# Side-chain replacements in a nanobody against a Mycoplasma Smr domain

The starting design was a 121-residue nanobody (VHH), modelled with its three binding loops, the CDRs, against a largely helical surface of an Smr domain-containing protein from Mycoplasma. A structure prediction model produced all structures and binding outcomes described here; none was measured.

Target sequence: MRKLDLHGLTESEAIGKIQMALYSFEQNYDDEIEIITGFGSGRLKAVLEDELYRSGFRWHHRNGNKGSYIITK

Starting nanobody: QVQLVETGGGLVQPGGSLRLSCAASGFTFSSDFMGWARQVPGKGLEWVSYISPRGYALYQDSVKGRFTISRDNAKSTVYLQMNSLKPEDTAVYYCATVDPFSSDSSGARSWGQGTQVTVSS

The predicted pose of the binder on its target:
């Protein structure tokens, strides 16, 4: 399972990386990917959840870790 | 070894246009995301545009509608057409190979030397 770590990114940087990762995920046969936001200010979590909502992918937190998103088709 | 060479920068008046080119070698160009980033004076590096191996383009909001990224996989070349240029577009522009799942914060695996774009009245 491939993962994308958003720690330390600005919102603008994170949006770009999220969009690339989701596009790549849609175009291949991976069953799931992980996106890691961390626990900071919550801004990256909001950005990611908005992008996931727009994309229509399903997701859940990994083992209750609210800084980790498992994305599925 | 990966080599990326940017060309096409220069001085232009606001509202003008420039076309950047990036010649790539040393990797399987047709399989990689490619992108443009810029270093704005006094600010950090920011992404501008990405293009998937198949030609889907992604843009940051500030350039959407003004900039167009494209690629020619047969020539291993990425382009950035910049229209309606503004003074805030002044920066050194870098071409990059990009891995969407890279562990580093930028996602870039390799960078070129950069080309200066200056938009000044």
């Amino acid at each position: 399972m491939r993962k994308l770590d958003l720690h330390g990114l600005t919102e603008s940087e994170a949006i770009g990386k999220i969009q690339m990762a989701l596009y790549s995920f849609e175009q291949n046969y991976d069953d799931e990917i992980e996106i890691i936001t961390g626990f900071g200010s919550g801004r990256l979590k909001a950005v990611l959840e908005d992008e996931l909502y727009r994309s229509g992918f399903r997701w859940h937190h990994r083992n209750g870790n609210k800084g980790s998103y498992i994305i599925t088709k | 070894q990966v080599q990326l060479v940017e060309t096409g920068g220069g001085l232009v008046q606001p509202g003008g246009s420039l076309r950047l080119s990036c010649a790539a070698s040393g990797f399987t160009f047709s399989s990689d995301f490619m992108g443009w980033a810029r270093q704005v004076p006094g600010k950090g590096l920011e992404w501008v545009s990405y293009i998937s191996p198949r030609g889907y383009a992604l843009y940051q909001d500030s350039v959407k509608g003004r900039f167009t990224i494209s690629r020619d996989n047969a020539k291993s070349t990425v382009y950035l057409q910049m229209n309606s240029l503004k003074p805030e577009d002044t920066a050194v522009y870098y071409c990059a190979t990009v891995d969407p799942f890279s562990s580093d914060s930028s996602g870039a695996r390799s960078w070129g030397q950069g080309t200066q774009v200056t938009v000044s009245s």

Residues are numbered sequentially along each chain, without an antibody numbering scheme, and belong to the nanobody unless marked as the target's.

Phe33 in CDR1, Tyr50 and Leu58 in CDR2, and Val98 and Pro100 in CDR3 gathered around target Met20. Ser52 and Tyr56 met target Tyr23, while Arg54 hydrogen-bonded to target Gln27. Framework Trp47 lay against target Gly16, and Phe101 reached target Arg2, Ala21 and Ile33.

## Step 1: p.Phe33Val, p.Phe101Val, p.Asp104Glu

The calculation disfavored these replacements relative to the start. Phe33 had covered target Met20, Tyr23 and Ser24, and the backbone of Asp104 had bonded to target Lys17. The variant had no reliable placement, possibly because two small valines could not fill the space left by aromatic rings.

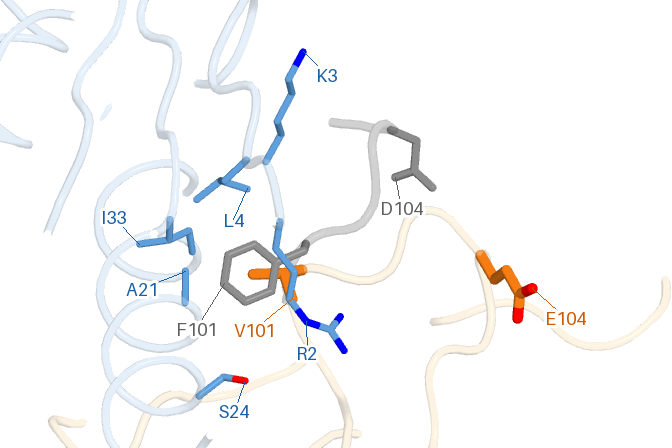
p.Phe101Val and p.Asp104Glu with target Arg2, Ala21 and Ile33; close-ups show old side chains in gray, new ones in orange and target residues in blue. In every panel, a dashed line is a polar contact in that particular model; the text goes by what most predictions agree on, which may be fewer bonds.

## Step 2: p.Phe33Ile, p.Ser52Arg, p.Phe101Trp

This combination was also disfavored, and its position on the target was uncertain. Ser52 had packed against and hydrogen-bonded to target Tyr23. A long arginine may have crowded that spot, although either phenylalanine replacement could also have been responsible.

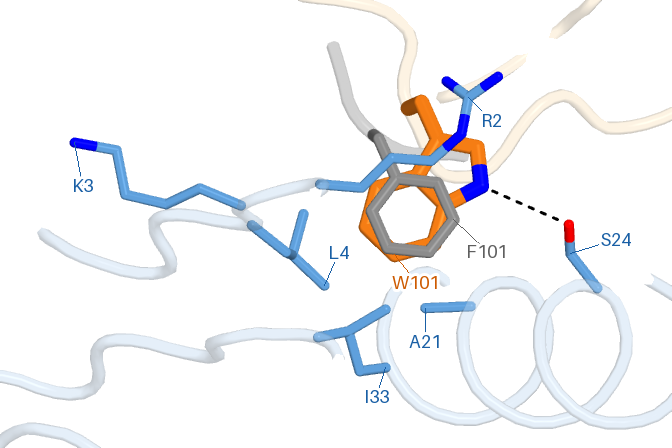
p.Phe101Trp with target Arg2, Ala21 and Ile33.

## Step 3: p.Phe33Met, p.Leu58Lys, p.Phe101Glu

The calculation preferred the start to this variant, which it could not dock convincingly. Leu58 had rested on target Gln19 and Met20. Introducing charges here and at position 101 may have spoiled largely nonpolar packing.

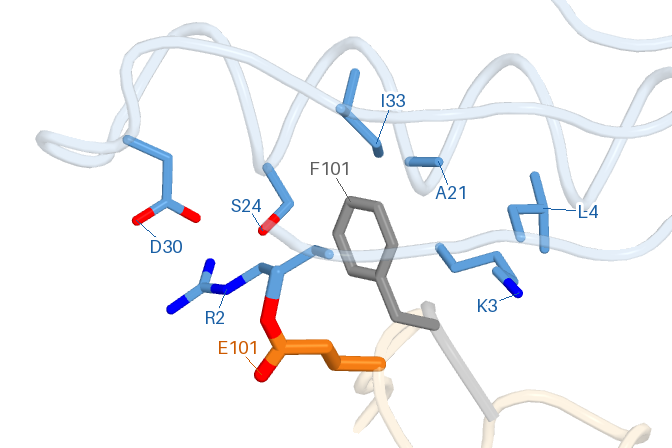
p.Phe101Glu with target Arg2, Ala21, Asp30 and Ile33.

## Step 4: p.Phe33Leu, p.Phe101Tyr

This pair was disfavored too, leaving the start as the best design so far. Leucine stayed hydrophobic and tyrosine kept the ring, yet no dependable complex emerged. Since positions 33 and 101 had always changed together, their effects could not be separated.

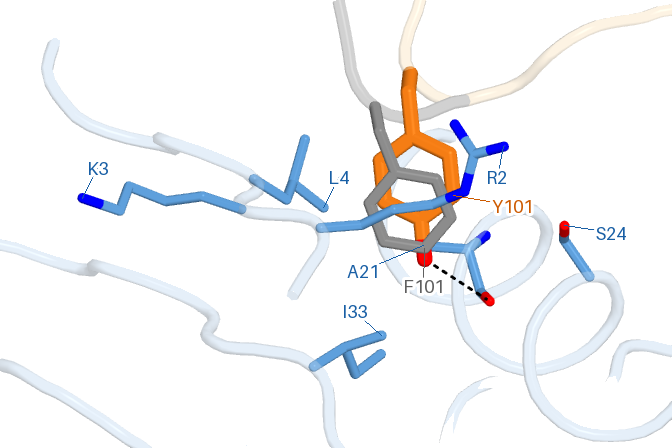
p.Phe101Tyr with target Arg2, Ala21 and Ile33.

## Step 5: p.Tyr50Thr, p.Tyr56Phe, p.Ser106Pro

The calculation was essentially indifferent to these replacements, and they were not kept. Thr50 retained target Met20 but lost target Gly16, which Leu58 picked up. Phe56 packed against target Tyr23 as tyrosine had. Position 106 in CDR3 gained a backbone hydrogen bond to target Lys17, while Val98 left target Met20. Gains and losses may have cancelled.

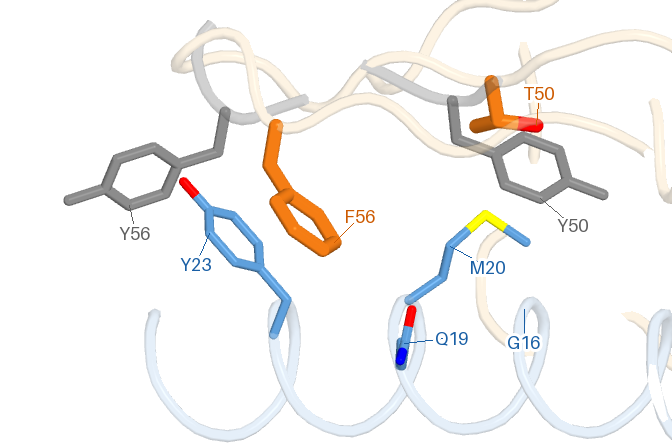
p.Tyr50Thr and p.Tyr56Phe with target Gly16, Met20 and Tyr23.

## Step 6: p.Phe33Trp, p.Leu58Val

Favored by the calculation, this pair became the best design so far. Trp33 preserved the packing on target Met20 and Tyr23 and added a hydrogen bond to target Ser24. Tryptophan offers a broad ring with an NH donor, which plausibly suits this partly polar patch. The shorter Val58 kept target Gln19 but gave up target Met20. Ser52 lost its hydrogen bond to target Tyr23, and Pro100 its contact with target Ser24. Neither replacement was tested alone.

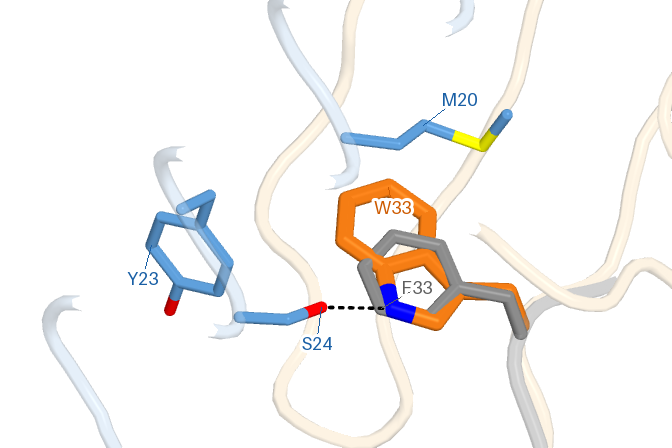
p.Phe33Trp with target Met20, Tyr23 and Ser24.

## Step 7: p.Ser52Arg, p.Ser105Asp, p.Gly107Val

These replacements were strongly disfavored against the step 6 design, and no trustworthy arrangement was found. Ser52 had sat against target Tyr23, whereas Ser105 and Gly107 in CDR3 had only grazed the surface around target Lys17. Arginine may again have been too bulky, or replacing a flexible glycine may have distorted the loop.

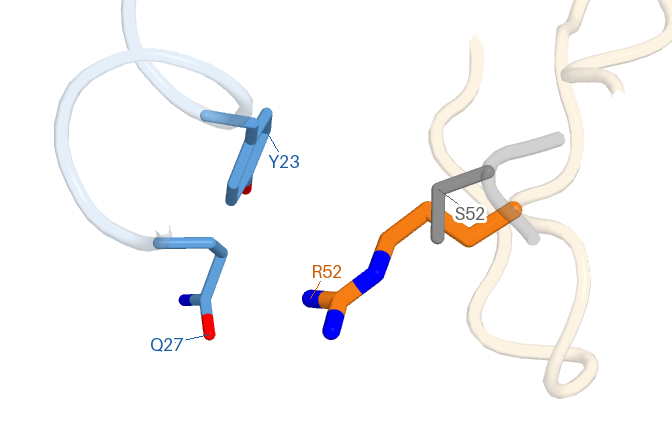
p.Ser52Arg with target Tyr23 and Gln27.

## Step 8: p.Ser52Asn, p.Pro100Val

The calculation weighed heavily against this pair and could not settle on a binding mode. Ser52 had touched target Tyr23, and Pro100 target Met20. Proline restricts the backbone, so valine may have loosened CDR3 despite being similarly nonpolar; asparagine may also have fitted poorly.

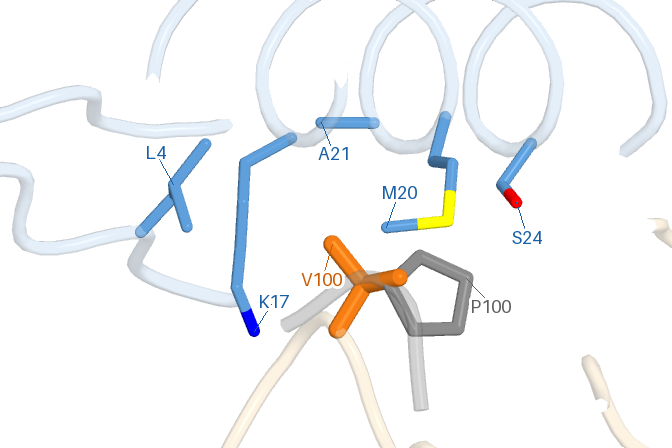
p.Pro100Val with target Lys17, Met20 and Ala21.

## Step 9: p.Tyr50Met

On its own, this replacement was strongly disfavored. Tyr50 had covered target Gly16 and Met20; with methionine, the docking became uncertain. Glycine leaves a flat patch on a helix that a ring can cover well. However, threonine had been tolerated in step 5, where Leu58 took over the contact with target Gly16, so the need for a ring may depend on its neighbors.

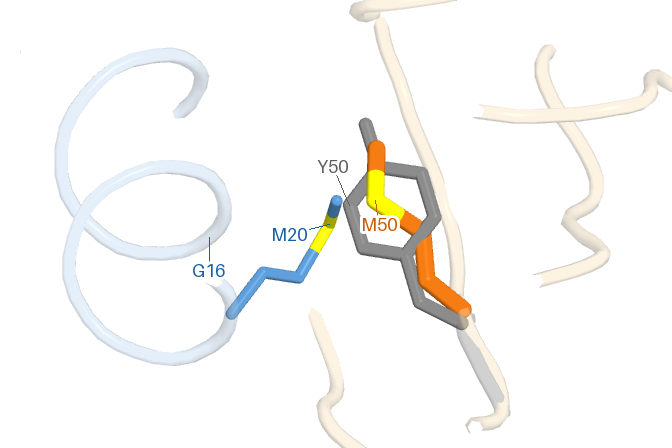
p.Tyr50Met with target Gly16 and Met20.

## Step 10: p.Tyr56Phe, p.Ala57Thr, p.Ser103Asn

The calculation favored this set, and all three replacements were carried forward. Phe56 still packed against target Tyr23, suggesting that the hydroxyl was dispensable. Thr57 in CDR2, like alanine, made no lasting contact, and Asn103 in CDR3 came just within reach of target Lys17. Phe101 exchanged target Ile33 for target Lys3. These small shifts did not clearly explain the gain.

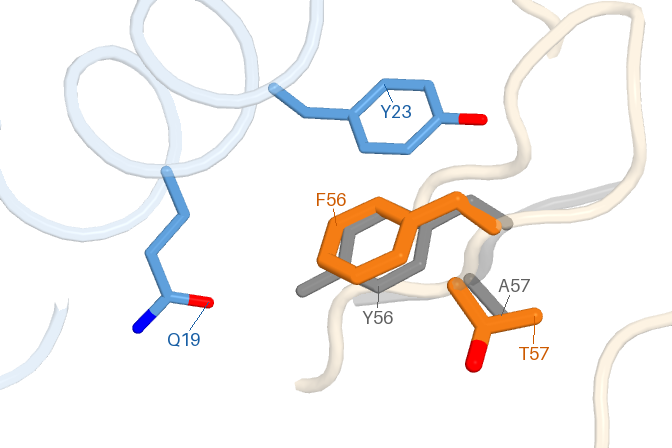
p.Tyr56Phe and p.Ala57Thr with target Gln19 and Tyr23.

## Step 11: p.Pro100Glu, p.Phe101His, p.Asp104Ser

Compared with the step 10 design, this variant was sharply disfavored and lacked a credible placement. Pro100 had packed on target Met20, Phe101 on target Arg2, Lys3, Leu4 and Ala21, and the Asp104 backbone had bonded to target Lys17. Making positions 100 and 101 more polar probably removed useful nonpolar surface.

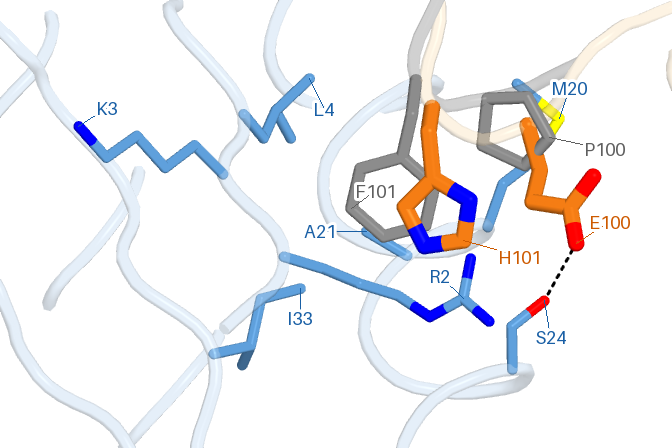
p.Phe101His and p.Pro100Glu with target Arg2, Leu4, Met20 and Ala21.

## Step 12: p.Trp33Arg, p.Ser105Ala

This pair was heavily disfavored, with no well-defined complex. Arginine can donate hydrogen bonds, but its flexible, charged chain was probably a poor substitute for the Trp33 ring on target Met20 and Tyr23. Alanine also removed the hydroxyl of Ser105, a residue that by then hydrogen-bonded to target Glu13.

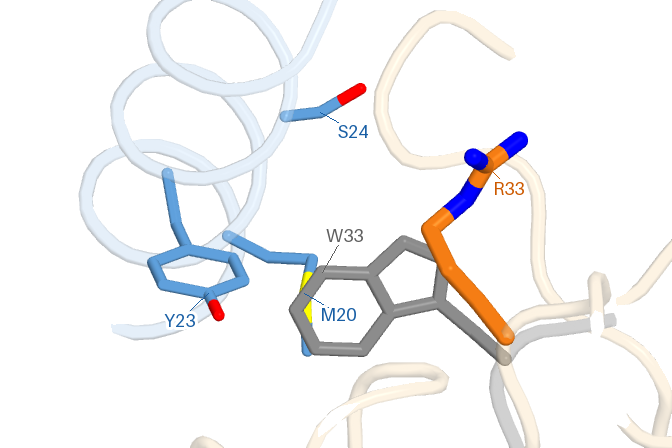
p.Trp33Arg with target Met20, Tyr23 and Ser24.

## Step 13: p.Ser102Asp

The calculation disfavored this CDR3 replacement. The Ser102 backbone had hydrogen-bonded to target Lys17, but Asp102 only brushed it, and Asp104 lost its own bond to that lysine. Asn103 gained a bond to the backbone of target Asp5, and Phe101 moved from target Lys3 back to target Ile33. The added negative charge apparently rearranged the loop instead of pairing with the lysine.

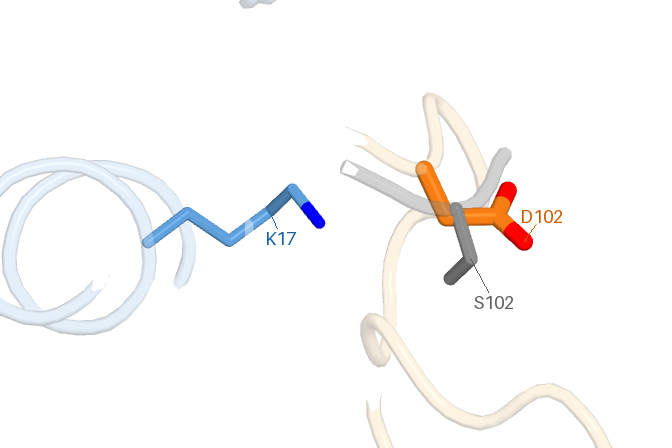
p.Ser102Asp with target Lys17.

## Step 14: p.Arg54Asp

This single replacement was favored and gave a new best design so far. Arg54 had hydrogen-bonded to target Gln27, whereas Asp54 packed against and hydrogen-bonded to target Tyr23. A short carboxylate is a good acceptor for a tyrosine hydroxyl, and it may have secured a residue already contacted by Trp33, Ser52 and Phe56.

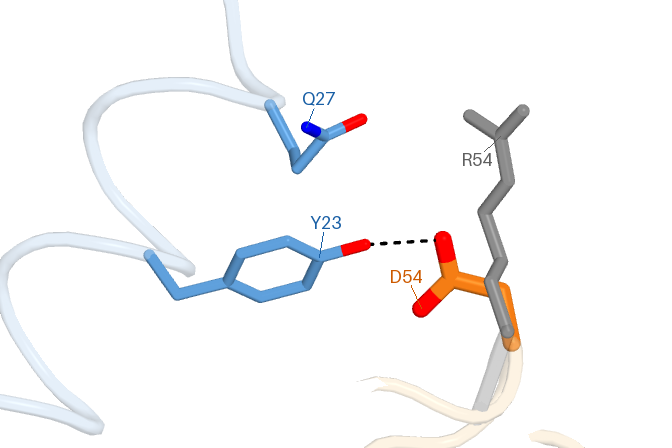
p.Arg54Asp with target Tyr23 and Gln27.

## Step 15: p.Asp99Asn, p.Ser102Asp, p.Arg109Lys

These CDR3 replacements were neither favored nor disfavored against the step 14 design, which was retained. Asn99 gave up the salt bridge from Asp99 to target Arg2 and made a backbone bond to target Lys17. Asp102 left that lysine to contact target Lys3, Leu4 and Asp5, while Asn103 reached target Met1 and Arg2. Position 109 remained without steady contact. Losing the bonds from Trp33 to target Ser24 and Asp104 to target Lys17 may have offset the gains.

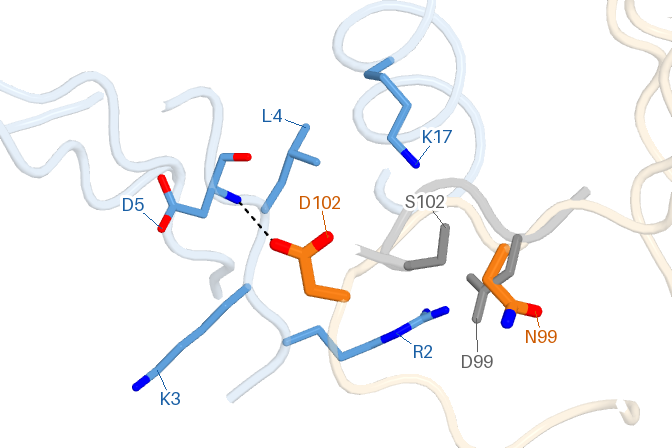
p.Ser102Asp and p.Asp99Asn with target Arg2, Lys3, Leu4, Asp5 and Lys17.

## Step 16: p.Asp99Asn, p.Ser102Asp

The calculation showed no clear preference for this pair, so it was not adopted. Asp102 again formed backbone hydrogen bonds along the target's N-terminal segment, and Asn99 only skimmed target Lys17 and Met20. Trp33 kept its bond, but the salt bridge and the Asp104 bond were lost. Unlike in step 13, Asp102 was tolerated, perhaps because removing the charge at 99 let the loop settle differently, though position 54 also differed.

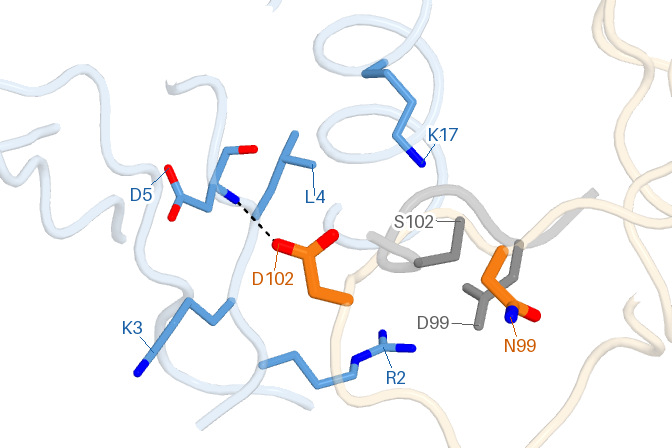
p.Ser102Asp and p.Asp99Asn with target Arg2, Lys3, Leu4, Asp5 and Lys17.

## Step 17: p.Asp32Glu, p.Asp99Asn

This variant was disfavored by the calculation. Position 32 in CDR1 made no stable contact with either side chain. Asn99 again traded the salt bridge for a backbone bond to target Lys17, while Trp33 and Asp104 lost their hydrogen bonds and Phe101 left target Leu4. Pro100 regained target Ser24, but without the contacts of Asp102 there was apparently too little compensation.

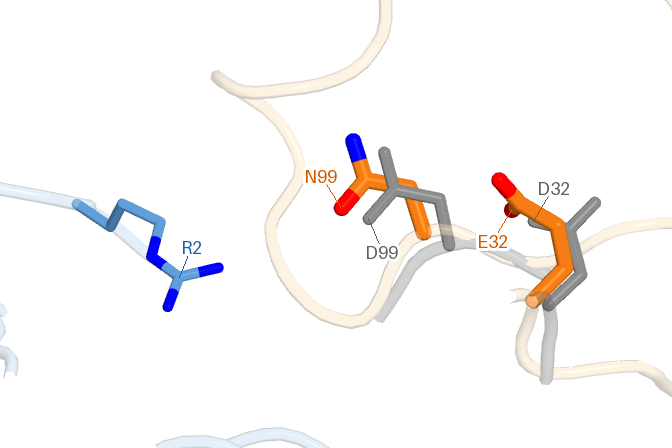
p.Asp99Asn and p.Asp32Glu with target Arg2.

## The resulting design

The step 14 design was the best overall, carrying p.Phe33Trp, p.Arg54Asp, p.Tyr56Phe, p.Ala57Thr, p.Leu58Val and p.Ser103Asn. The calculation strongly favored it over the start, although its predicted interface was only moderately confident.

Final nanobody: QVQLVETGGGLVQPGGSLRLSCAASGFTFSSDWMGWARQVPGKGLEWVSYISPDGFTVYQDSVKGRFTISRDNAKSTVYLQMNSLKPEDTAVYYCATVDPFSNDSSGARSWGQGTQVTVSS

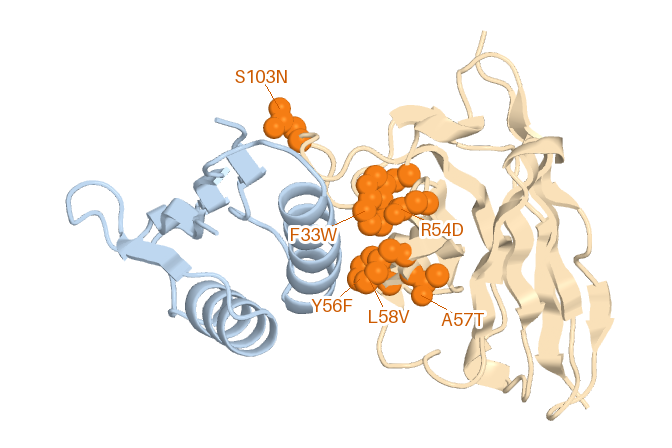
The whole final complex, with the target in pale blue, the nanobody in pale orange and side chains that differ from the start as orange spheres.

## What the predictions favor against this target

The predictions favored covering target Gly16, Met20 and Tyr23 with rings and nonpolar side chains: Trp47, Tyr50, Phe56, Val98, Pro100 and Trp33, which also bonded to target Ser24. Around target Tyr23, the preferred design kept a small Ser52 and a short hydrogen-bond acceptor, Asp54. Support for Asp54 and for tyrosine over methionine at 50 came from single replacements; most other preferences came from combinations.

In CDR3, the preferred arrangement placed Phe101 between the target's N-terminal segment and its Ala21. Asp99 paired with target Arg2, the backbones of Ser102 and Asp104 bonded to target Lys17, and Ser105 bonded to target Glu13.

The predictions argued against non-aromatic residues at 33, larger ones at 52, methionine at 50 and replacing Pro100 or Phe101. They also discouraged adding Asp102 alone or giving up the Asp99 salt bridge without compensating contacts.